# Refining a nanobody against the DNA polymerase III chi subunit

The target is the DNA polymerase III chi subunit from Marinimicrobium: MNRIDFYILPSDAPEARWHFVGRLADKAARLGHRVLIAVDNAEQAQALDEHLWAQPEDSFLPHRRLGDTDAPAAAVEITDSEQCGDHRDVLINLRTAVPSHFEQFERLAEVVIQAPEVLKTTREHFSFYKSRGYPVRHQQL

The starting binder is a nanobody (VHH): QVQLQESGGGLVQAGGSLRLSCAVSGITVSDYDMYWYRQAPGKQRELVAIITDSGTINYADSAKGRFTISRDNTKNTVYLQMDNLKPEDTAVYYCNALVDFRIYWGQGTQVTVSS

Structure prediction before any mutation:
């Protein structure tokens, strides 16, 4: 575990959160990283998947659900559970809980919007990582 | 609660200087990251300068060498000294505080640089 980043967005809209996640995952994948995006449930996973496929025509992010061996292999995968497969590189956490086994990843990203429930959960996560001595940073976008 | 009030904007000739002030209430400015942003007509709001709770300072490339962020803890005020102003610096300037992930904005102060 080399670093934990909290990205703080000025918007309160869930779509702004997903847009930033897509850009972050795309950048990491283009740099040769494998990326796991963790969400709370199947509905969120489907919504994120649909958002990522609806990117502008000249922007395309290959991705699949974790464990979907019928789909082509992709650097970016989405999970709606605690399962992380063989990912060890980049975790983007959108879950309300601190991710299980987050320490096995080189990098962890949390994305904050100005919605009360997200502020509450991400503050709790930040406090947890900081109290355990992990290298936590934040930045306003 | 947390309130930020900018002042010091106005009309200035190119090459001139202005000092913006951000008076803050409801928090102690030295405990939080404080920011200056600006928004020119028809453009997105952009970062200008940061002073962190530890006193670390960062500038956007457009501001480096011309602008100086500072704070006065006894007046609970953040400043932006702007030197060698250019017409491109014409914008509304906003003070911003990041308080436990929540973002607070001031109302903004207009800076207009004539050529």
């Amino acid at each position: 575990m080399n670093r934990i980043d909290f990205y703080i967005l000025p918007s309160d809209a869930p779509e702004a959160r997903w847009h930033f996640v897509g850009r972050l995952a795309d950048k990491a994948a283009r740099l040769g990283h494998r990326v796991l995006i963790a969400v709370d449930n199947a509905e969120q996973a489907q919504a994120l998947d649909e958002h990522l496929w609806a990117q502008p025509e000249d922007s395309f992010l290959p991705h699949r659900r974790l464990g979907d061996t019928d789909a082509p292999a992709a650097a970016v995968e989405i999970t709606d559970s605690e399962q992380c497969g063989d990912h060890r590189d980049v975790l983007i956490n959108l879950r309300t809980a601190v991710p299980s086994h987050f320490e096995q990843f080189e990098r962890l990203a949390e994305v904050v919007i100005q919605a009360p429930e997200v502020l509450k959960t991400t503050r709790e996560h930040f406090s947890f990582y900081k109290s355990r001595g992990y290298p936590v940073r934040h930045q306003q976008l | 609660q947390v309130q930020l009030q900018e002042s010091g904007g106005g009309l200035v000739q190119a090459g001139g200087s202005l000092r913006l002030s951000c008076a803050v209430s409801g928090i102690t400015v030295s405990d939080y990251d404080m920011y200056w942003y600006r928004q020119a007509p028809g453009k997105q709001r952009e970062l200008v300068a940061i002073i962190t709770d530890s006193g670390t300072i960062n500038y956007a490339d457009s501001a480096k060498g011309r602008f100086t962020i500072s704070r006065d803890n006894t007046k609970n005020t953040v400043y932006l000294q702007m030197d060698n102003l250019k017409p491109e610096d014409t914008a509304v300037y906003y003070c911003n505080a990041l308080v436990d992930f929540r973002i607070y904005w001031g109302q903004g102060t207009q800076v207009t640089v004539s050529s």

The site combines target strands (F6, I8, V112, H138, Q140), a helix (T122, R123, F126) and loops (P10, Q114). The binder's CDR3 covers much of it, while CDR1 and the framework meet target H138 and Q140. Numbering runs sequentially along each chain rather than following an antibody scheme.

All structures and outcomes here come from prediction, and real binding may differ. Each mutant is built on and compared with the template, the best design so far. Mutations are always in the binder.

## 1. Y35T+F101I+R102W

In the template, Y35 rests against target Q140, and R102 grazes Q114, L119 and R123. F101 fills a largely hydrophobic pocket of target F6, I8, V112, T122, R123 and F126, while its backbone hydrogen-bonds to Q114.

The result is a large predicted loss, with no reliable binding mode. Isoleucine branches close to the backbone and may fit the pocket poorly, though either other mutation could contribute.

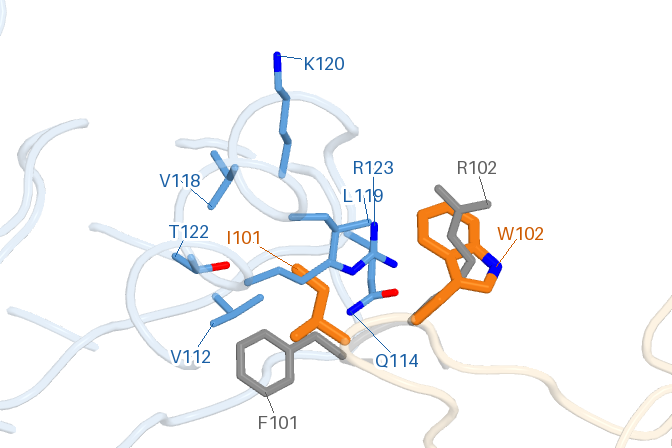
F101I and R102W overlaid on the template pose near target V112, L119, T122 and R123, with old side chains gray, new ones orange and target residues blue. Each close-up shows one of several predicted models, with close polar atoms joined by dashes; the text follows the consensus of the predictions, so the two can differ.

## 2. D33A+F101Y

D33A replaces the hydrogen-bond partner of target H138, and F101Y adds a hydroxyl to the ring in the pocket.

The predicted loss is large, and the complex cannot be placed with confidence. Alanine's side chain cannot hydrogen-bond, and burying a hydroxyl among nonpolar groups may be costly.

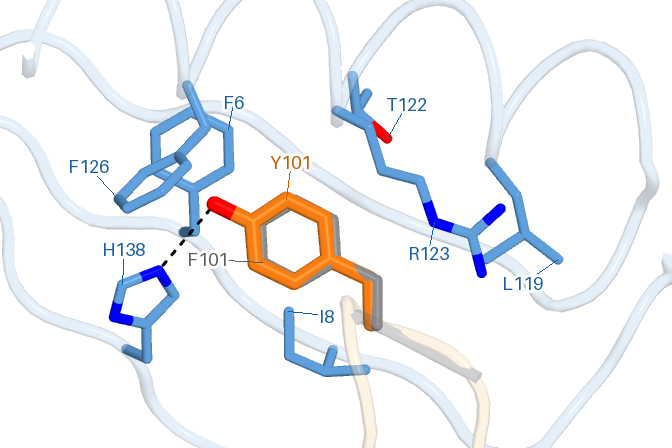
F101Y beside target F6, I8, T122, R123 and F126.

## 3. D33Q+F101L

The same positions change again: the partner of target H138 becomes glutamine, and the pocket residue becomes leucine.

Predicted binding is essentially unchanged, so the template stays. Q33 keeps the hydrogen bond and also packs against H138, while L101 reproduces phenylalanine's contacts. Binder L98 now touches target H138, and R102 leans on L119. The pocket apparently does not require an aromatic ring.

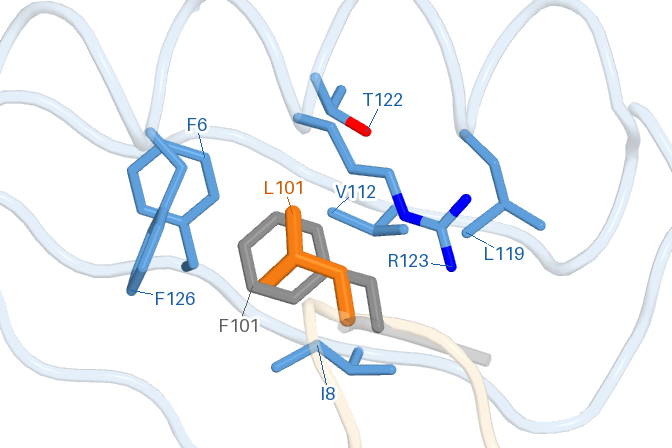
F101L among target F6, I8, V112, T122 and F126.

## 4. Y35K+R102Q

Y35K swaps the ring on target Q140 for a flexible, charged chain. R102Q neutralizes a residue that only brushes Q114, L119 and R123.

This mutant shows a predicted loss. K35 hydrogen-bonds to Q140, Q102 stays peripheral, and F101 reaches target H138. However, binder D33 loses its bond to H138 and Y37 its packing on Q140, which may outweigh the additions.

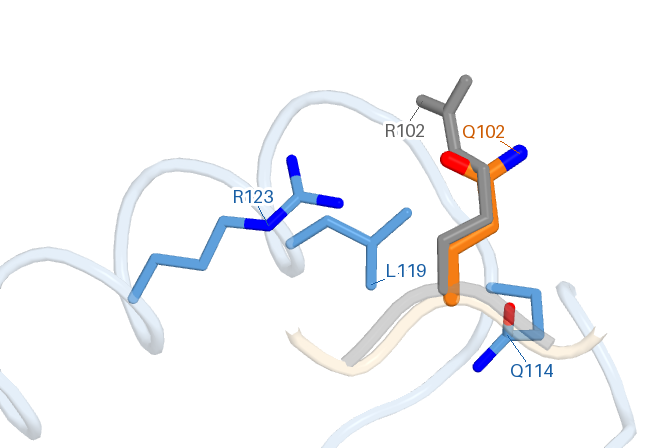
R102Q near target Q114, L119 and R123.

## 5. Y35V+L98S

Both mutations shrink a packing residue: Y35 lies on target Q140, and L98 on target I8.

A predicted loss follows. V35 and S98 hardly reach the target, although binder Y37 gains a hydrogen bond to Q140. Removing the nonpolar cover from I8 is a plausible cost.

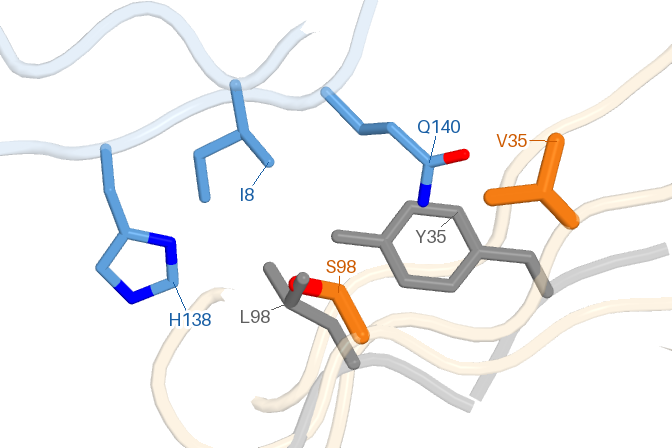
L98S and Y35V with target I8, H138 and Q140.

## 6. D33E+D100W+R102G

D33 bonds to target H138, D100 bonds through its backbone to R123, and R102 makes only glancing contact.

Together the mutations bring a large predicted loss and leave the pose uncertain. Glycine may loosen CDR3 beside its pocket residue, but no contacts are available to identify the cause.

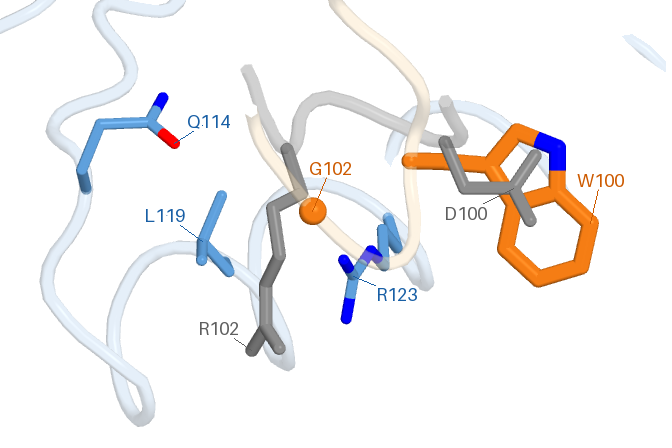
D100W and R102G overlaid on the template pose near target Q114, L119 and R123.

## 7. Y35N+I103A

Y35N replaces the ring on target Q140. I103A shortens a residue that packs against target I8, P10, Q114 and Q140 and whose backbone bonds to Q114.

The outcome is a predicted loss, with the nanobody docking differently. N35 has no stable contact, and the A103 backbone bonds to target Q139 instead. A bulky side chain at 103 probably helps hold the loop in place.

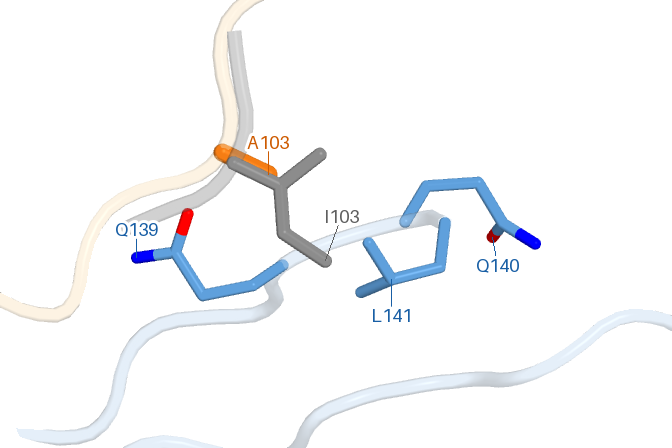
I103A near target Q139, Q140 and L141, with the template overlaid on the mutant.

## 8. Y35H+N96Q+I103T

All three original residues touch target Q140: N96 by a hydrogen bond, and Y35 and I103 by packing.

No dependable complex emerges, a large predicted loss. Threonine offers less nonpolar surface to target I8 and P10, and the longer Q96 may misplace its amide.

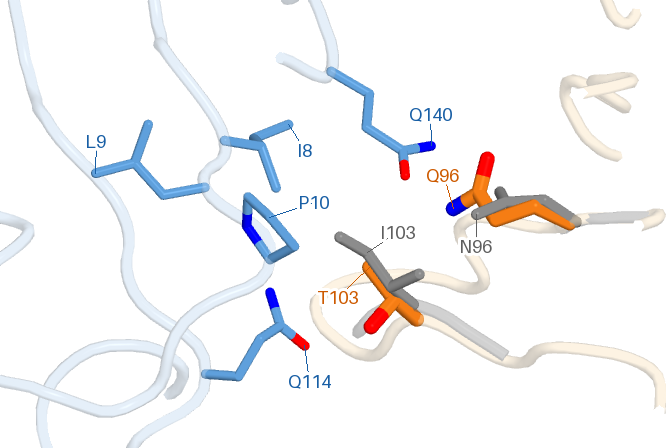
I103T and N96Q overlaid on the template pose beside target I8, P10, Q114 and Q140.

## 9. L98N+I103S

L98 and I103 both pack against target I8, and both become polar here.

The predicted loss is large, with no well-defined pose. Small polar side chains are likely poor partners for this hydrophobic stretch of strand.

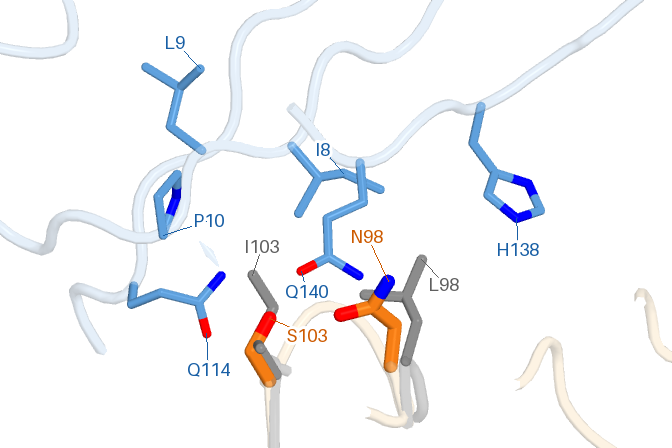
I103S and L98N overlaid on the template pose near target I8, P10 and Q140.

## 10. Y32N+T56I+I103D

Y32 and T56 have no lasting contact with the target, whereas I103 covers target I8 and P10.

This combination gives a large predicted loss and no trustworthy placement. I103D is the likeliest cause, since a carboxylate must give up water to sit on a nonpolar surface.

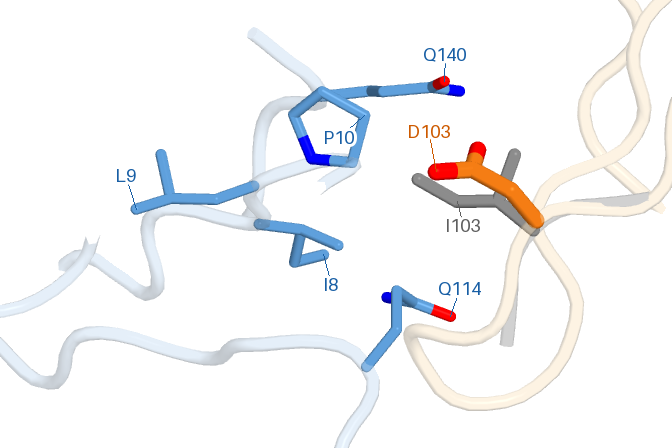
I103D overlaid on the template pose beside target I8, P10 and Q114.

## 11. Y35N+D100W

Y35N removes the ring from target Q140. D100W adds a large ring to the residue whose backbone bonds to R123.

The model returns a predicted loss. Yet W100 keeps that bond and packs on target R123 and F126, N35 bonds to Q140, and binder Y37 bonds to Q140 and the L141 backbone. These contacts do not explain the result, a reminder that a busier interface need not be a better one.

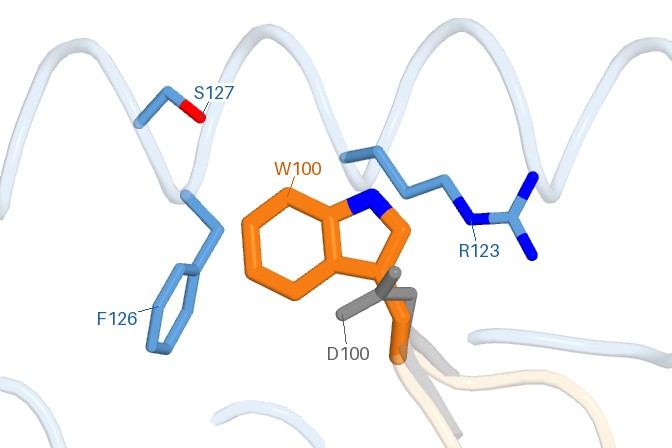
D100W beside target R123, F126 and S127.

## 12. Y35S+F101L

Y35S puts a small side chain where tyrosine meets target Q140, and F101L replaces the ring in the pocket.

This is a predicted gain, and the mutant becomes the template. L101 retains the pocket contacts, and R102 settles on target L119. S35 only skims Q140, and Y37 no longer packs there. Because F101L also appears in the neutral mutant 3, serine may be helping, but neither mutation is tested alone.

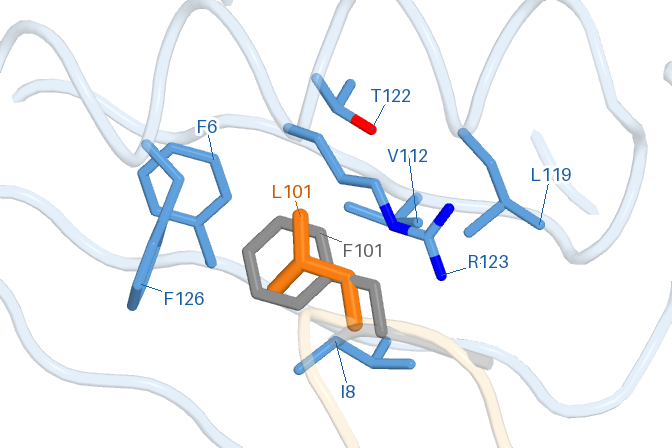
F101L among target F6, I8, V112, L119 and F126.

## 13. V99L+L101Y

V99 lightly touches target R123, while L101 occupies the pocket.

A large predicted loss results, without a credible pose. Tyrosine at 101 has now accompanied this outcome with different partner mutations, strengthening the inference that its hydroxyl does not suit the pocket.

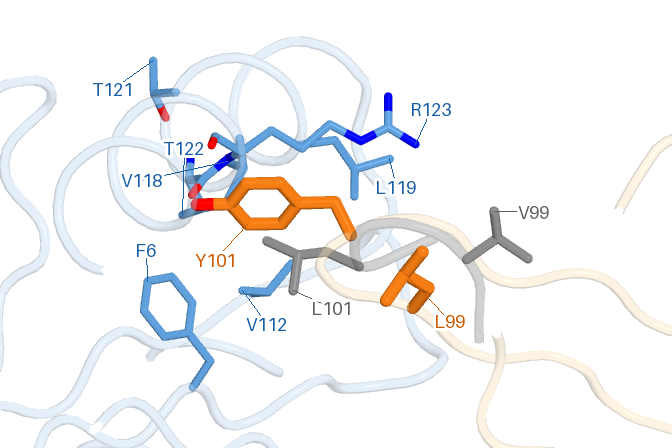
L101Y and V99L overlaid on the template pose near target F6, V112, T122 and R123.

## 14. S35G+R102Q+I103L

S35 barely reaches target Q140, R102 lies on L119, and I103 covers I8, P10, Q114 and Q140.

The mutant earns a predicted gain, and all three mutations enter the template. L103 preserves isoleucine's contacts. Q102 stays on L119 and adds a hydrogen bond to target R123, perhaps also relieving repulsion between arginines. G35 makes no steady contact but may leave room for its neighbors: binder I50 now packs on Q140, and Y37 packs on L141 and bonds to its backbone. Credit belongs to the combination, especially as R102Q is also part of the loss in mutant 4.

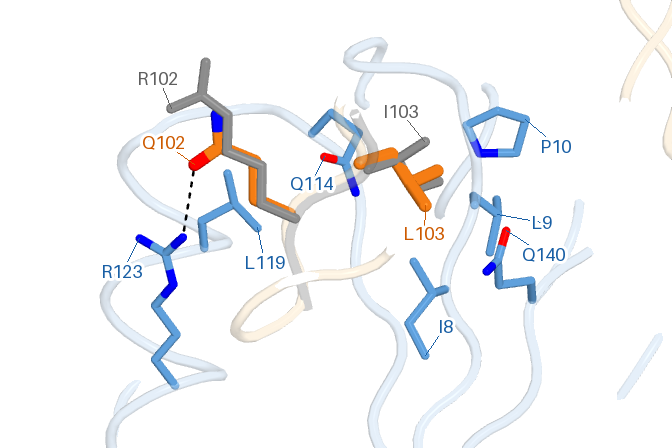
I103L and R102Q with target I8, P10, Q114, L119 and R123.

## 15. Y32N+L101F+Q102R

Y32N alters a residue without steady target contact. The other mutations restore the starting residues in the pocket and at 102, where glutamine touches target L119 and bonds to R123.

The template stays, as this is a predicted loss. F101 makes the same contacts as leucine, and N32 remains uninvolved. R102 keeps L119 but lacks the bond to R123, and binder W105 loses its packing on target P10. Those missing contacts may account for the decline.

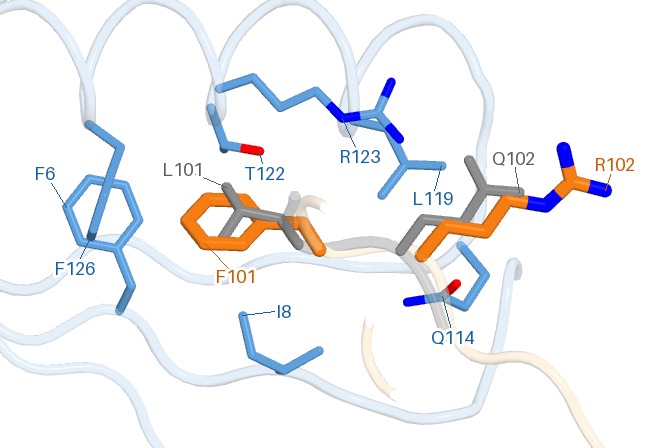
L101F and Q102R near target F6, I8, L119, R123 and F126.

## 16. I50V+L101K+L103A

I50 packs on target Q140, L101 fills the pocket, and L103 covers I8 and P10.

The predicted loss is large, and no convincing complex forms. Lysine would bring a positive charge into a nonpolar pocket beside target R123, while the other mutations trim away packing surface.

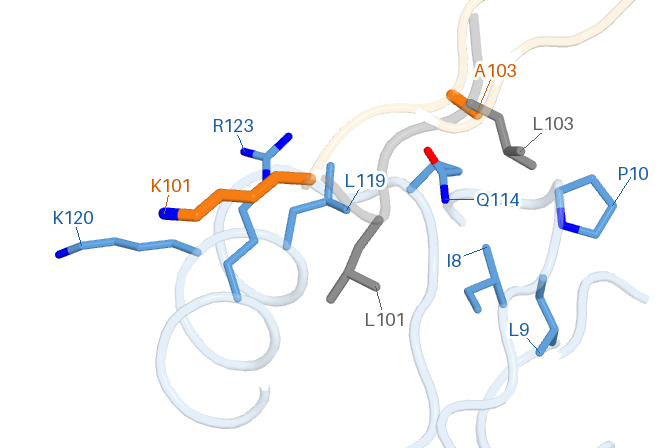
L101K and L103A overlaid on the template pose near target I8, P10, L119 and R123.

## What this target wants

The best design is mutant 14, which differs from the start by Y35G+F101L+R102Q+I103L: QVQLQESGGGLVQAGGSLRLSCAVSGITVSDYDMGWYRQAPGKQRELVAIITDSGTINYADSAKGRFTISRDNTKNTVYLQMDNLKPEDTAVYYCNALVDLQLYWGQGTQVTVSS

It shows a large predicted gain over the start, with a confidently modelled interface.

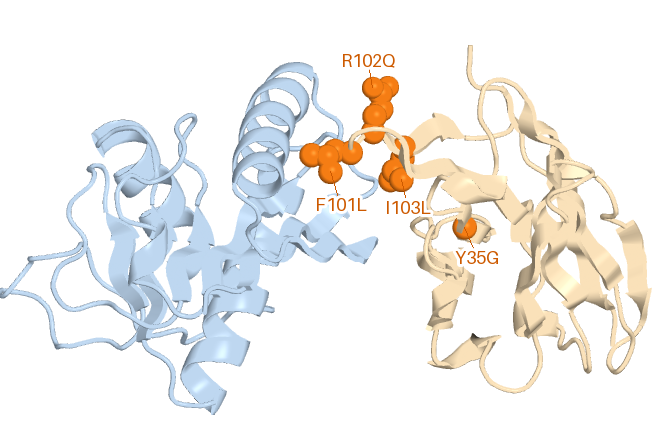
The final complex, with the target pale blue, the binder pale orange and side chains that differ from the start as orange spheres.

The predictions favor a hydrophobic CDR3 core. Binder position 101 takes leucine or phenylalanine in the pocket around target F6, V112 and F126. Position 103 takes leucine or isoleucine over I8 and P10, and L98 also covers I8. The backbones of 101 and 103 hydrogen-bond to target Q114.

Polar partners are favored around that core. Binder D100 forms a salt bridge with target R123, and Q102 hydrogen-bonds to it. D33 bonds to H138, while N96 and Y37 bond to Q140. Serine or glycine at 35 accompanies both predicted gains, and in the best design Y37, I50 and W105 extend the packing over target L141, Q140 and P10.

The predictions disfavor mutants with tyrosine, lysine or isoleucine at 101, small or polar residues at 98 and 103, or tryptophan at 100. Every mutant combines mutations, so these preferences remain inferences, best supported where a pattern recurs.